# Swapping side chains on a minibinder for a bacterial J domain protein

The target is a bacterial J domain-containing protein, and the binder is a helical minibinder of 70 residues. All structures and outcomes here are unverified model predictions, not measurements.

Target sequence: MKNYFENIKTVEELKDQYRKLALKYHPDMGGTNEEMAEINNQYDILFKKLKEGNQESVIDDGFKEVINKIINLNVKIEICGSWIWVSGDTRQYRKNLKAAGLWWASKKKMWYWHTKEDTKRRKSNMSIQDIRQKYGTKIINNTMKVIA

Starting binder sequence: SNFMTFPEANQLFIDRMEEGFNRGFSIEQFEEFYKSFKKRQNFTKEEAKTLRDLYYELMDYYMDQWLKEQ

Computed backbone of the complex, before any changes:
């Protein structure tokens, strides 16, 4: 059995790799249903393992479903963290994008999707000041870094 | 003065990401900056993982700000 997800350590890496695999192996892009089914299975297994490190239950965040509905469209798809952003000549695909659950951001002239898991679990989003405190004081190895 | 600790490097990274956001960086420009910043530093595996976590937390913050600016 081919391993499609070597060296994946985070959910973000998993999602980025899934998009790359869908571009290559999705039946609408010239792959086979069998290959894509195996990719989907391995994604689900690894997603569960990565979530068990931080979470107690298996949760389907809807990411695969969105990607599968839009991967064959002639648009630019960008994954950034828990976000999917879609740009390019998207007007002709607006019904597809809307049906896939994406929203139009008129000022950015892009479509976006954000996992409901992150939205539902919002305690309070970290402010930029919270991020600075969390990462600006974190010491791992006391090594000096060069200012470039 | 040309050297900094890892926390100070994180502060610099955050400042540069903020500058990029204020200048209207695309997602691709953020990714190019992140890769360049990581490449110029001699990060350990643990430091590189921490920088990756920081990058994605910042991007989540800025994507949310993009929507709120409507």
């Amino acid at each position: 059995m081919k391993n499609y997800f070597e060296n994946i350590k985070t959910v973000e890496e998993l999602k980025d790799q899934y998009r790359k695999l869908a571009l290559k192996y999705h039946p609408d892009m010239g792959g086979t249903n069998e290959e894509m089914a195996e990719i989907n299975n391995q994604y689900d297994i690894l997603f569960k393992k990565l979530k068990e490190g931080n979470q107690e239950s298996v949760i389907d965040d809807g990411f695969k479903e969105v990607i599968n509905k839009i991967i064959n469209l002639n648009v630019k798809i960008e994954i950034c963290g828990s976000w999917i952003w879609v740009s390019g000549d998207t007007r002709q695909y607006r019904k597809n994008l809307k049906a896939a659950g994406l929203w139009w951001a008129s000022k950015k002239k892009m479509w976006y999707w954000h996992t409901k898991e992150d939205t539902k679990r919002r305690k309070s989003n970290m402010s930029i000041q919270d991020i600075r405190q969390k990462y600006g004081t974190k010491i791992i190895n006391n090594t000096m870094k060069v200012i470039a | 003065s040309n050297f900094m600790t890892f926390p100070e490097a994180n502060q610099l990274f955050i400042d540069r990401m903020e500058e990029g956001f204020n200048r209207g960086f695309s997602i691709e420009q953020f990714e190019e900056f992140y890769k360049s910043f990581k490449k110029r530093q001699n990060f350990t595996k643990e430091e590189a993982k921490t920088l990756r976590d920081l990058y994605y937390e910042l991007m989540d913050y800025y994507m949310d700000q993009w929507l709120k600016e409507q």

The site includes a strand surface carrying target Cys80, Trp83 and Trp85, and a helical stretch carrying Ile131, Arg132 and Tyr135, which leads into the target's C-terminal tail. The binder's third helix spans both patches, while its first helix and loops meet the helical stretch and tail. Swapped residues always belong to the binder, and the starting design is the first running best.

## Round 1: Thr44 to Ile, Asp53 to Val

Q: Is this variant predicted to bind the target more or less avidly than the running best?

A: Far less avidly, by prediction, so the starting design stays. Thr44, in a loop, hydrogen-bonds to target Asn141, and Asp53, in the third helix, rests against target Tyr135. The variant has no reliable placement, so its contacts are unknown. Isoleucine lacks threonine's hydroxyl, and valine's branching suits helices poorly; either could be responsible.

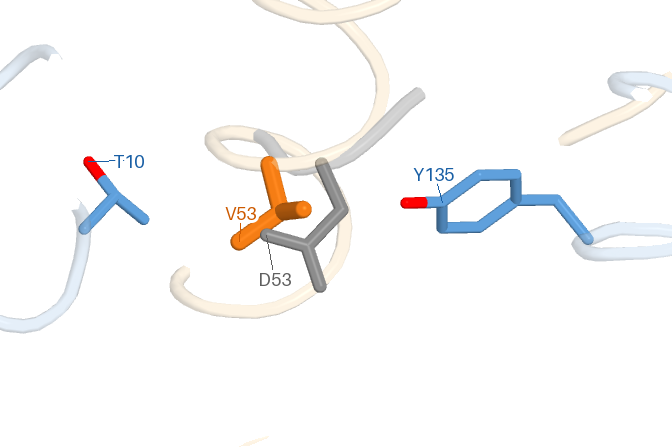
Asp53 to Val near target Thr10 and Tyr135, with the old side chain gray, the new one orange and target residues blue. Throughout, dashed lines are the polar contacts of just the one model drawn; the text counts only contacts that most of the models share.

## Round 2: Asn2 to Trp, Met59 to Phe

Q: Is this variant predicted to bind more strongly?

A: No, it appears comparable, and neither swap is kept. Trp2 preserves the backbone hydrogen bond to target Ile147 and adds packing against it. Phe59, in the third helix, keeps methionine's contact with target Cys80 and also reaches Trp83. Binder Arg52 gains a salt bridge to target Glu12, but binder Met4 and Ala9 stop packing against target Lys145, so gains and losses may cancel.

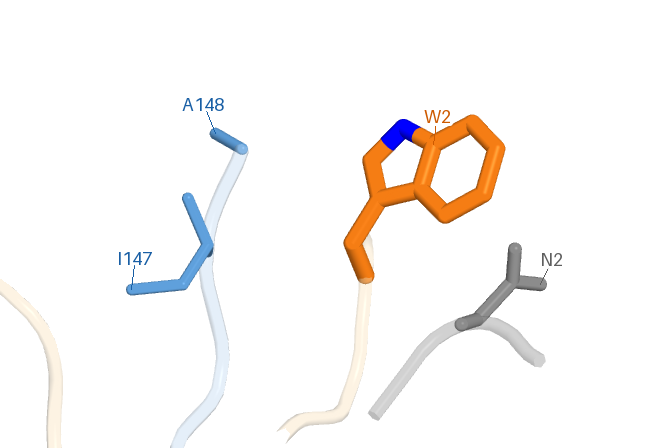
Asn2 to Trp beside target Ile147 and Ala148.

## Round 3: Asp15 to Glu, Asp60 to Ile

Q: Are these swaps likely to strengthen binding?

A: No, they are expected to weaken it greatly, and both are dropped. Asp15, in the first helix, forms a salt bridge with target Arg132; Asp60, in the third, hydrogen-bonds to target Ser82 and Trp83. The model cannot settle on an arrangement for the variant. Glutamate moves the charge outward and isoleucine's side chain cannot hydrogen-bond, so both sites may suffer.

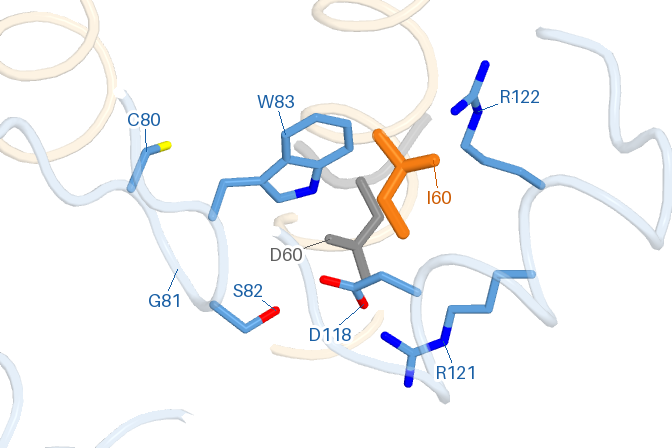
Asp60 to Ile among target residues including Ser82, Trp83 and Arg121.

## Round 4: Met4 to Val, Ile27 to Gln

Q: True or false: this variant would outperform the running best in predicted binding.

A: False, it is predicted to fall far short and is set aside. Met4, in the opening loop, lies against target Lys145 and Ile147. Ile27, in the second helix, covers target Glu78, Cys80 and Trp85. No dependable complex emerges, but valine shortens one side chain, and glutamine plausibly fits the largely nonpolar cysteine and tryptophan surface poorly.

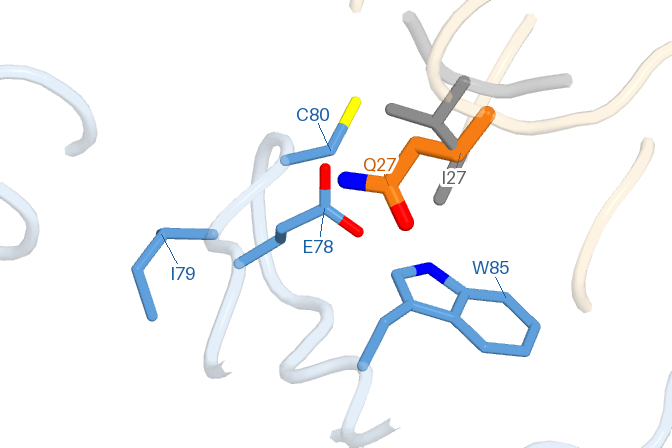
Ile27 to Gln facing target Glu78, Ile79, Cys80 and Trp85.

## Round 5: Asn10 to Asp, Arg52 to Phe

Q: Should we expect more or less avid binding from this pair?

A: Less avid binding is predicted, so the running best holds. Asn10, in the first helix, hydrogen-bonds to the backbone of target Tyr135, and Arg52, in the third, touches target Thr10. The variant's position is uncertain. Aspartate loses the amide's ability to donate a hydrogen bond, while phenylalanine removes a positive charge near target Glu12.

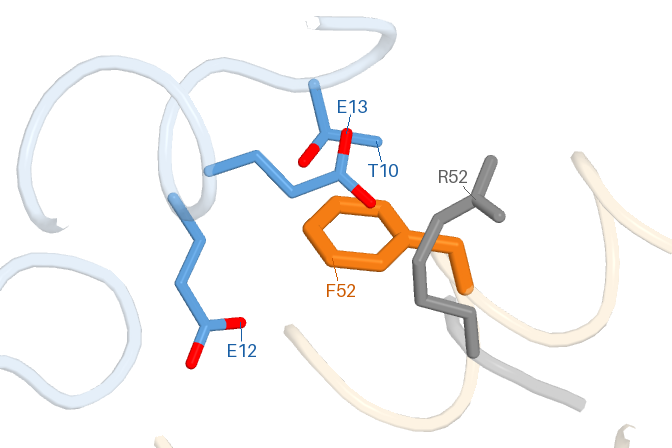
Arg52 to Phe near target Thr10, Glu12 and Glu13.

## Round 6: Gln41 to Met, Asp60 to Pro

Q: Does the model predict stronger binding with these swaps?

A: No, binding appears far weaker, and neither is retained. Gln41, in a loop, hydrogen-bonds to the backbone of target Val146, and Asp60 to target Ser82 and Trp83. No trustworthy pose is found. Both swaps remove polar groups, and proline may also kink the helix that supplies much of the interface.

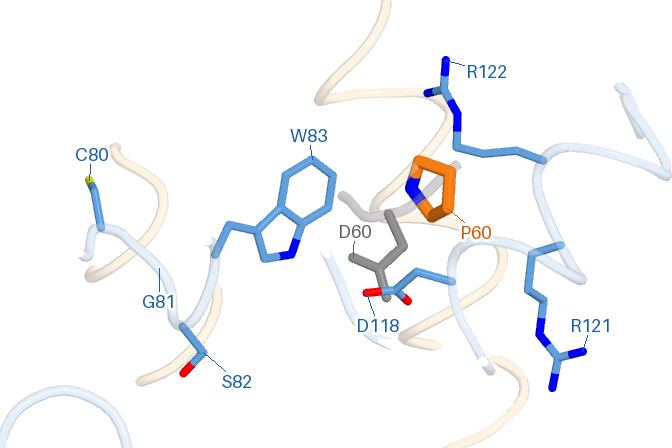
Asp60 to Pro near target residues including Ser82, Trp83 and Arg121.

## Round 7: Asn2 to Asp, Phe6 to Arg

Q: Is this combination likely to improve binding?

A: No, the prediction is weaker binding, and the pair is discarded. Asn2 holds target Ile147 through its backbone, which aspartate could also do. Phe6, in the first helix, packs against target Ile140 and Lys145. With the new placement unresolved, one guess is that arginine covers the isoleucine poorly and repels the lysine.

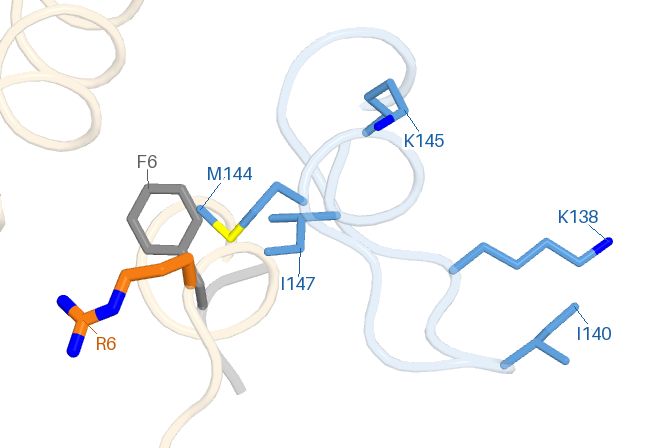
Phe6 to Arg among target residues including Lys138, Ile140 and Lys145.

## Round 8: Glu18 to Asn, Met63 to Val

Q: True or false: the model expects this variant to bind better than the running best.

A: False, it is expected to underperform, leaving the starting design in place. Glu18, in the first helix, forms a salt bridge with target Arg132. Met63, in the third, lies against target Trp83 and Trp85. The new complex is too uncertain to read, but asparagine gives up the charge and valine may be too short to reach both rings.

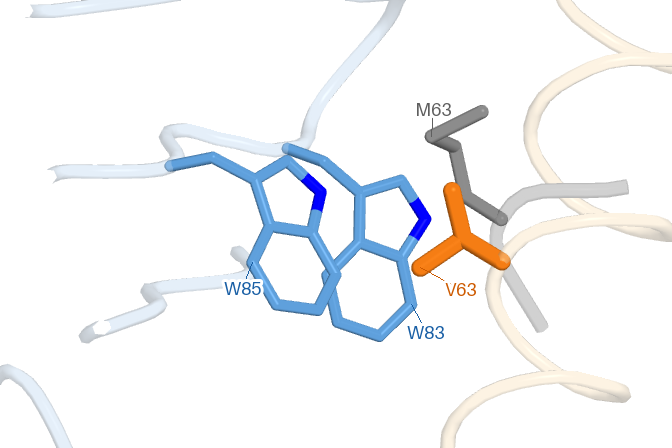
Met63 to Val opposite target Trp83 and Trp85.

## Round 9: Gln41 to Met, Asp53 to Ser

Q: Is the modelled binding more or less avid here?

A: About equally avid in the model, so nothing carries forward. Met41 trades the hydrogen bond to target Val146 for packing against Ile147, and the smaller Ser53 only grazes target Tyr135. Neither original side chain seems essential. Because Met41 is tolerated here, proline becomes the likelier cause of the loss in round 6.

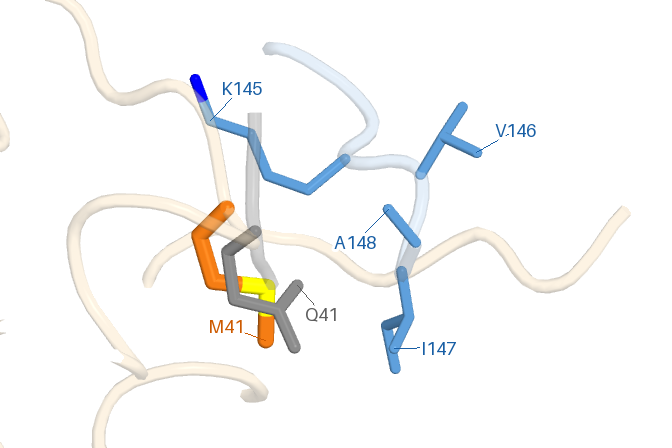
Gln41 to Met beside target Lys145, Val146, Ile147 and Ala148.

## Round 10: Glu8 to Gln, Asp60 to Tyr

Q: Is stronger binding predicted for this variant?

A: Yes, it appears to bind far more strongly and becomes the running best, with both swaps. Position 8, in the first helix, has no lasting target contact before or after. Where Asp60 offered hydrogen bonds to target Ser82 and Trp83, Tyr60 bonds to the Ser82 backbone and packs against Trp83 and Arg121. Binder Asp64 now meets target Arg122, although binder Glu57 loses its polar links to target Lys134 and Tyr135.

A ring can cover tryptophan and arginine surfaces while its hydroxyl remains available for hydrogen bonding, a combination that isoleucine and proline lack. That makes Tyr60 the more plausible contributor, though it is never tested alone.

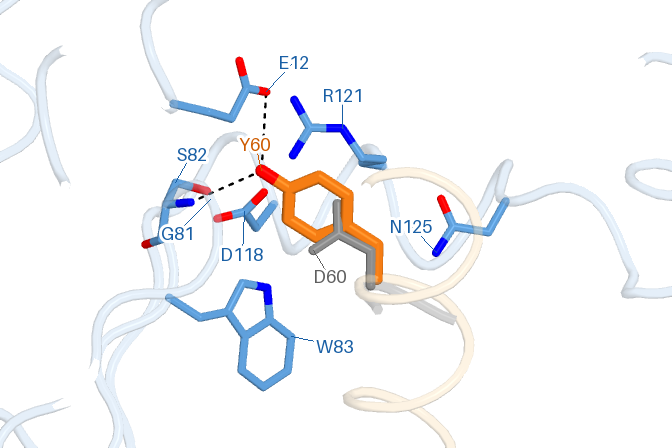
Asp60 to Tyr among target residues including Ser82, Trp83 and Arg121.

## Round 11: Gln11 to Phe, Glu69 to Gln

Q: Are these changes likely to tighten binding?

A: No, they are predicted to loosen it and are not adopted. In the first helix, Gln11 touches target Gly136, whereas Phe11 meets Ile139. Near the binder's end, Glu69 brushes target Lys107, and Gln69 brushes Lys107 and Lys108. Binder Phe6 and Glu46 lose target Ile140, and binder Glu28 loses its salt bridge to target Lys76, perhaps outweighing the ring's new contact.

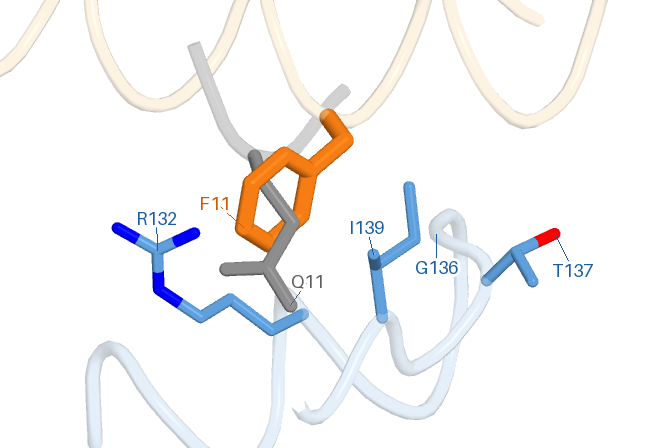
Gln11 to Phe near target Arg132, Gly136, Thr137 and Ile139.

## Round 12: Thr50 to Val, Asp64 to Tyr

Q: True or false: this variant would beat the running best in computed binding.

A: False, the two are predicted to roughly tie, and the running best stays. Both swaps lie in the third helix. Valine resembles threonine in shape and keeps its contacts with target Tyr135, Lys138 and Ile140. Tyr64 gives up the salt bridge to target Arg122 but packs against Arg122 and Trp83 and hydrogen-bonds to the Asp118 backbone, apparently an even trade.

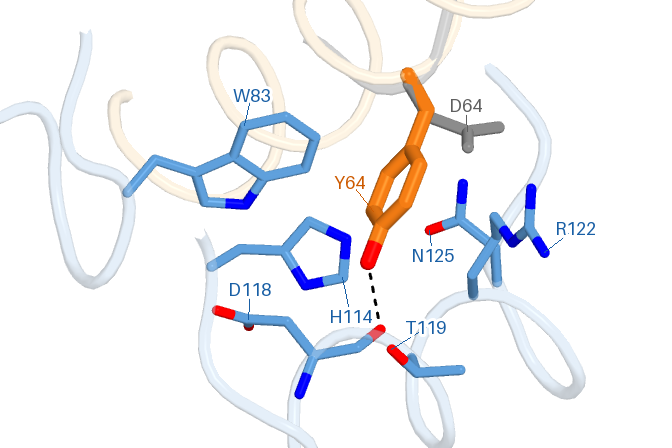
Asp64 to Tyr among target residues including Trp83, Asp118 and Arg122.

## Round 13: Thr50 to Ile, Trp66 to Asp

Q: Would this variant be expected to bind more or less avidly?

A: Much less avidly, the model predicts, so both swaps are abandoned. Ile50 keeps target Tyr135 but loses Lys138 and Ile140. Trp66, late in the third helix, packs against target Trp85 and Lys108, whereas Asp66 touches only Lys107. The binder shifts, and its Ile27 leaves target Glu78. Removing a large ring from the tryptophan patch is a plausible cause, though the bulkier Ile50 may contribute.

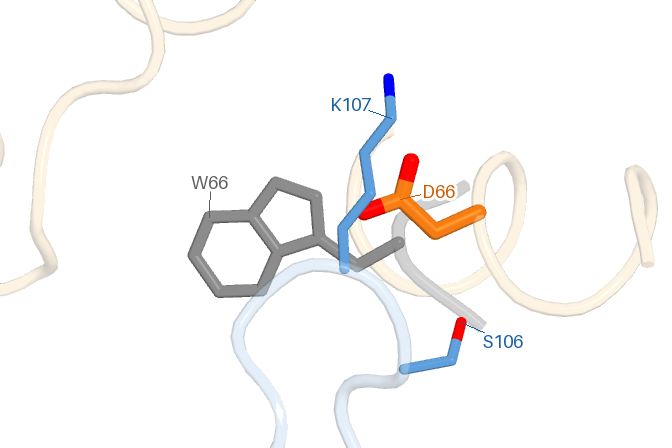
Trp66 to Asp near target Ser106 and Lys107, with the old binder laid onto the new pose.

## Round 14: Ala9 to Arg, Asp15 to Glu

Q: Is this pair predicted to give stronger binding?

A: No, it appears to give weaker binding and is rejected. Ala9, in the first helix, touches target Lys145, while Arg9 finds no stable partner, possibly because like charges repel. Glu15 keeps only a faint contact with target Arg132 in place of aspartate's salt bridge. The binder also moves, taking its Phe6 and Glu46 off target Ile140.

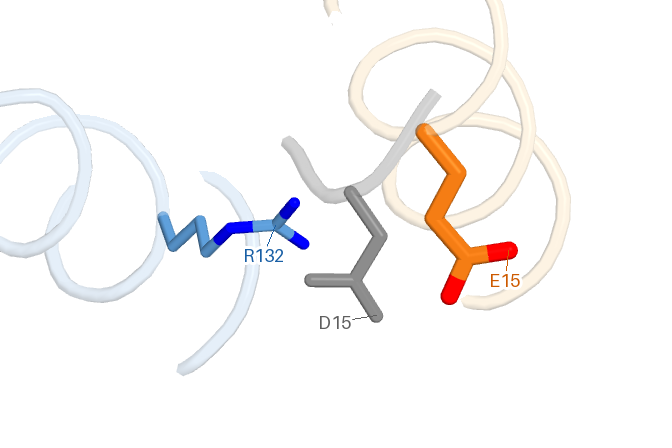
Asp15 to Glu beside target Arg132.

## Round 15: Asp15 to Glu, Asp53 to Tyr

Q: Is stronger binding likely with these swaps?

A: No, weaker binding is expected, and the running best is unchanged. Tyr53 packs against target Tyr135, as aspartate does, without adding a partner. Glu15 loses its hold on target Arg132, and binder Phe6 and Glu46 again lose target Ile140. Every variant containing Glu15 fares worse, suggesting that side-chain length matters here, although each also carries another swap.

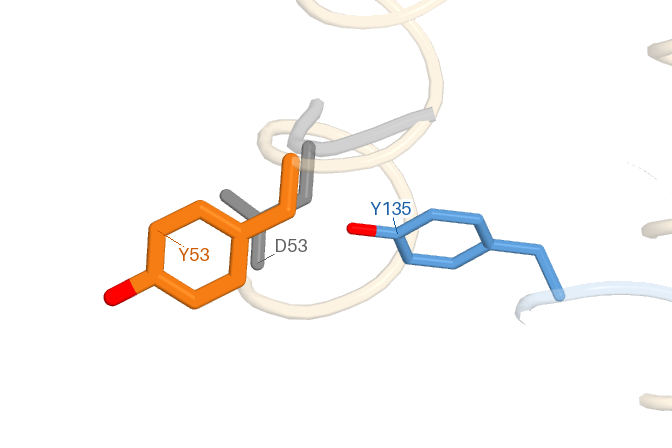
Asp53 to Tyr against target Tyr135.

## Round 16: Glu18 to Asp, Lys49 to Arg

Q: True or false: this variant is predicted to outperform the running best.

A: True, it is expected to bind better and becomes the running best, with both swaps. Asp18 gives up glutamate's salt bridge to target Arg132 and only skims Arg132 and Ile128. Position 49, in the third helix, has no persistent target contact as lysine or arginine. The contacts do not explain the gain, but the salt bridge from position 18 appears dispensable.

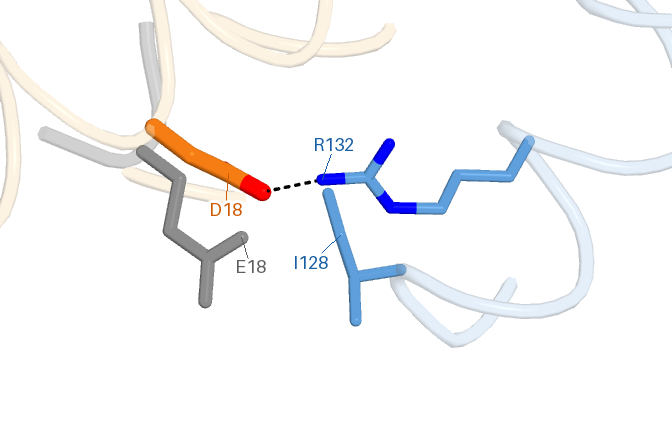
Glu18 to Asp near target Ile128 and Arg132.

## Round 17: Asp64 to Asn, Glu69 to Arg

Q: Does the model have this variant binding more or less avidly?

A: Far less avidly, it predicts, and neither swap survives. Asp64 forms a salt bridge with target Arg122, and Glu69 lies lightly against target Lys107. The variant cannot be placed with confidence. Asparagine removes the charge without the broad packing that tyrosine supplies in round 12, and Arg69 may repel the target's lysines.

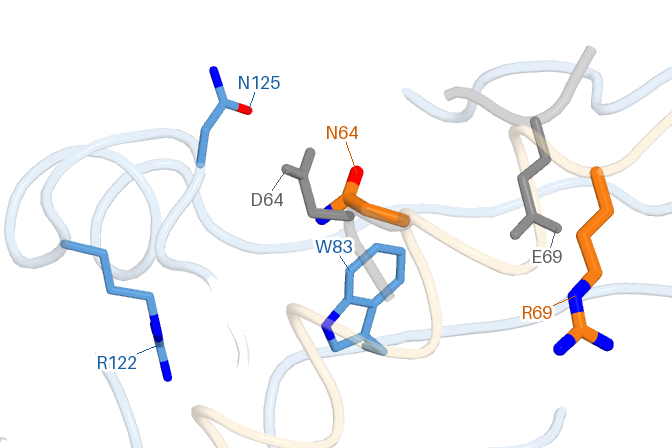
Asp64 to Asn and Glu69 to Arg, with target Trp83, Arg122 and Asn125 drawn.

## The resulting design

The overall best comes from round 16 and carries Gln8, Asp18, Arg49 and Tyr60. It is predicted to bind far better than the start, with a confidently modelled interface.

Final binder sequence: SNFMTFPQANQLFIDRMDEGFNRGFSIEQFEEFYKSFKKRQNFTKEEARTLRDLYYELMYYYMDQWLKEQ

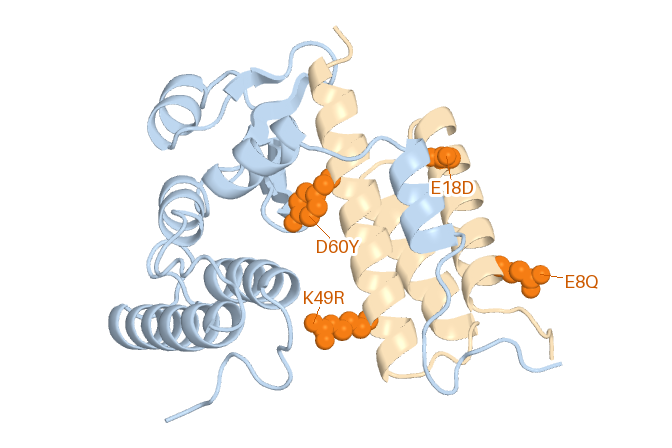
The whole final complex, with the target pale blue, the binder pale orange and side chains that differ from the start as orange spheres.

## What this target wants from a binder

The predictions favor large nonpolar side chains over target Cys80, Trp83 and Trp85, supplied by binder Ile27, Met59, Met63, Trp66 and Leu67. Beside them, they favor tyrosine at binder position 60, combining packing against target Trp83 and Arg121 with hydrogen bonding to Ser82. Target Arg122 seems to accept either aspartate's charge or tyrosine's ring from position 64.

At the other patch, binder Leu54, Leu58 and Tyr61 provide packing around target Ile131 and Tyr135. The model favors keeping the amide of binder Asn10 at the target Tyr135 backbone, the short acidic Asp15 at target Arg132, and the Phe6 ring on target Ile140, a contact lost in several weaker variants. The starting contacts with the very end of the target's tail are absent from the final interface.

The predictions discourage proline in the third helix, small or polar replacements over the tryptophans, glutamate at position 15, and added positive charge near the target's lysines. Since every round pairs its swaps, these preferences remain inferences about each position.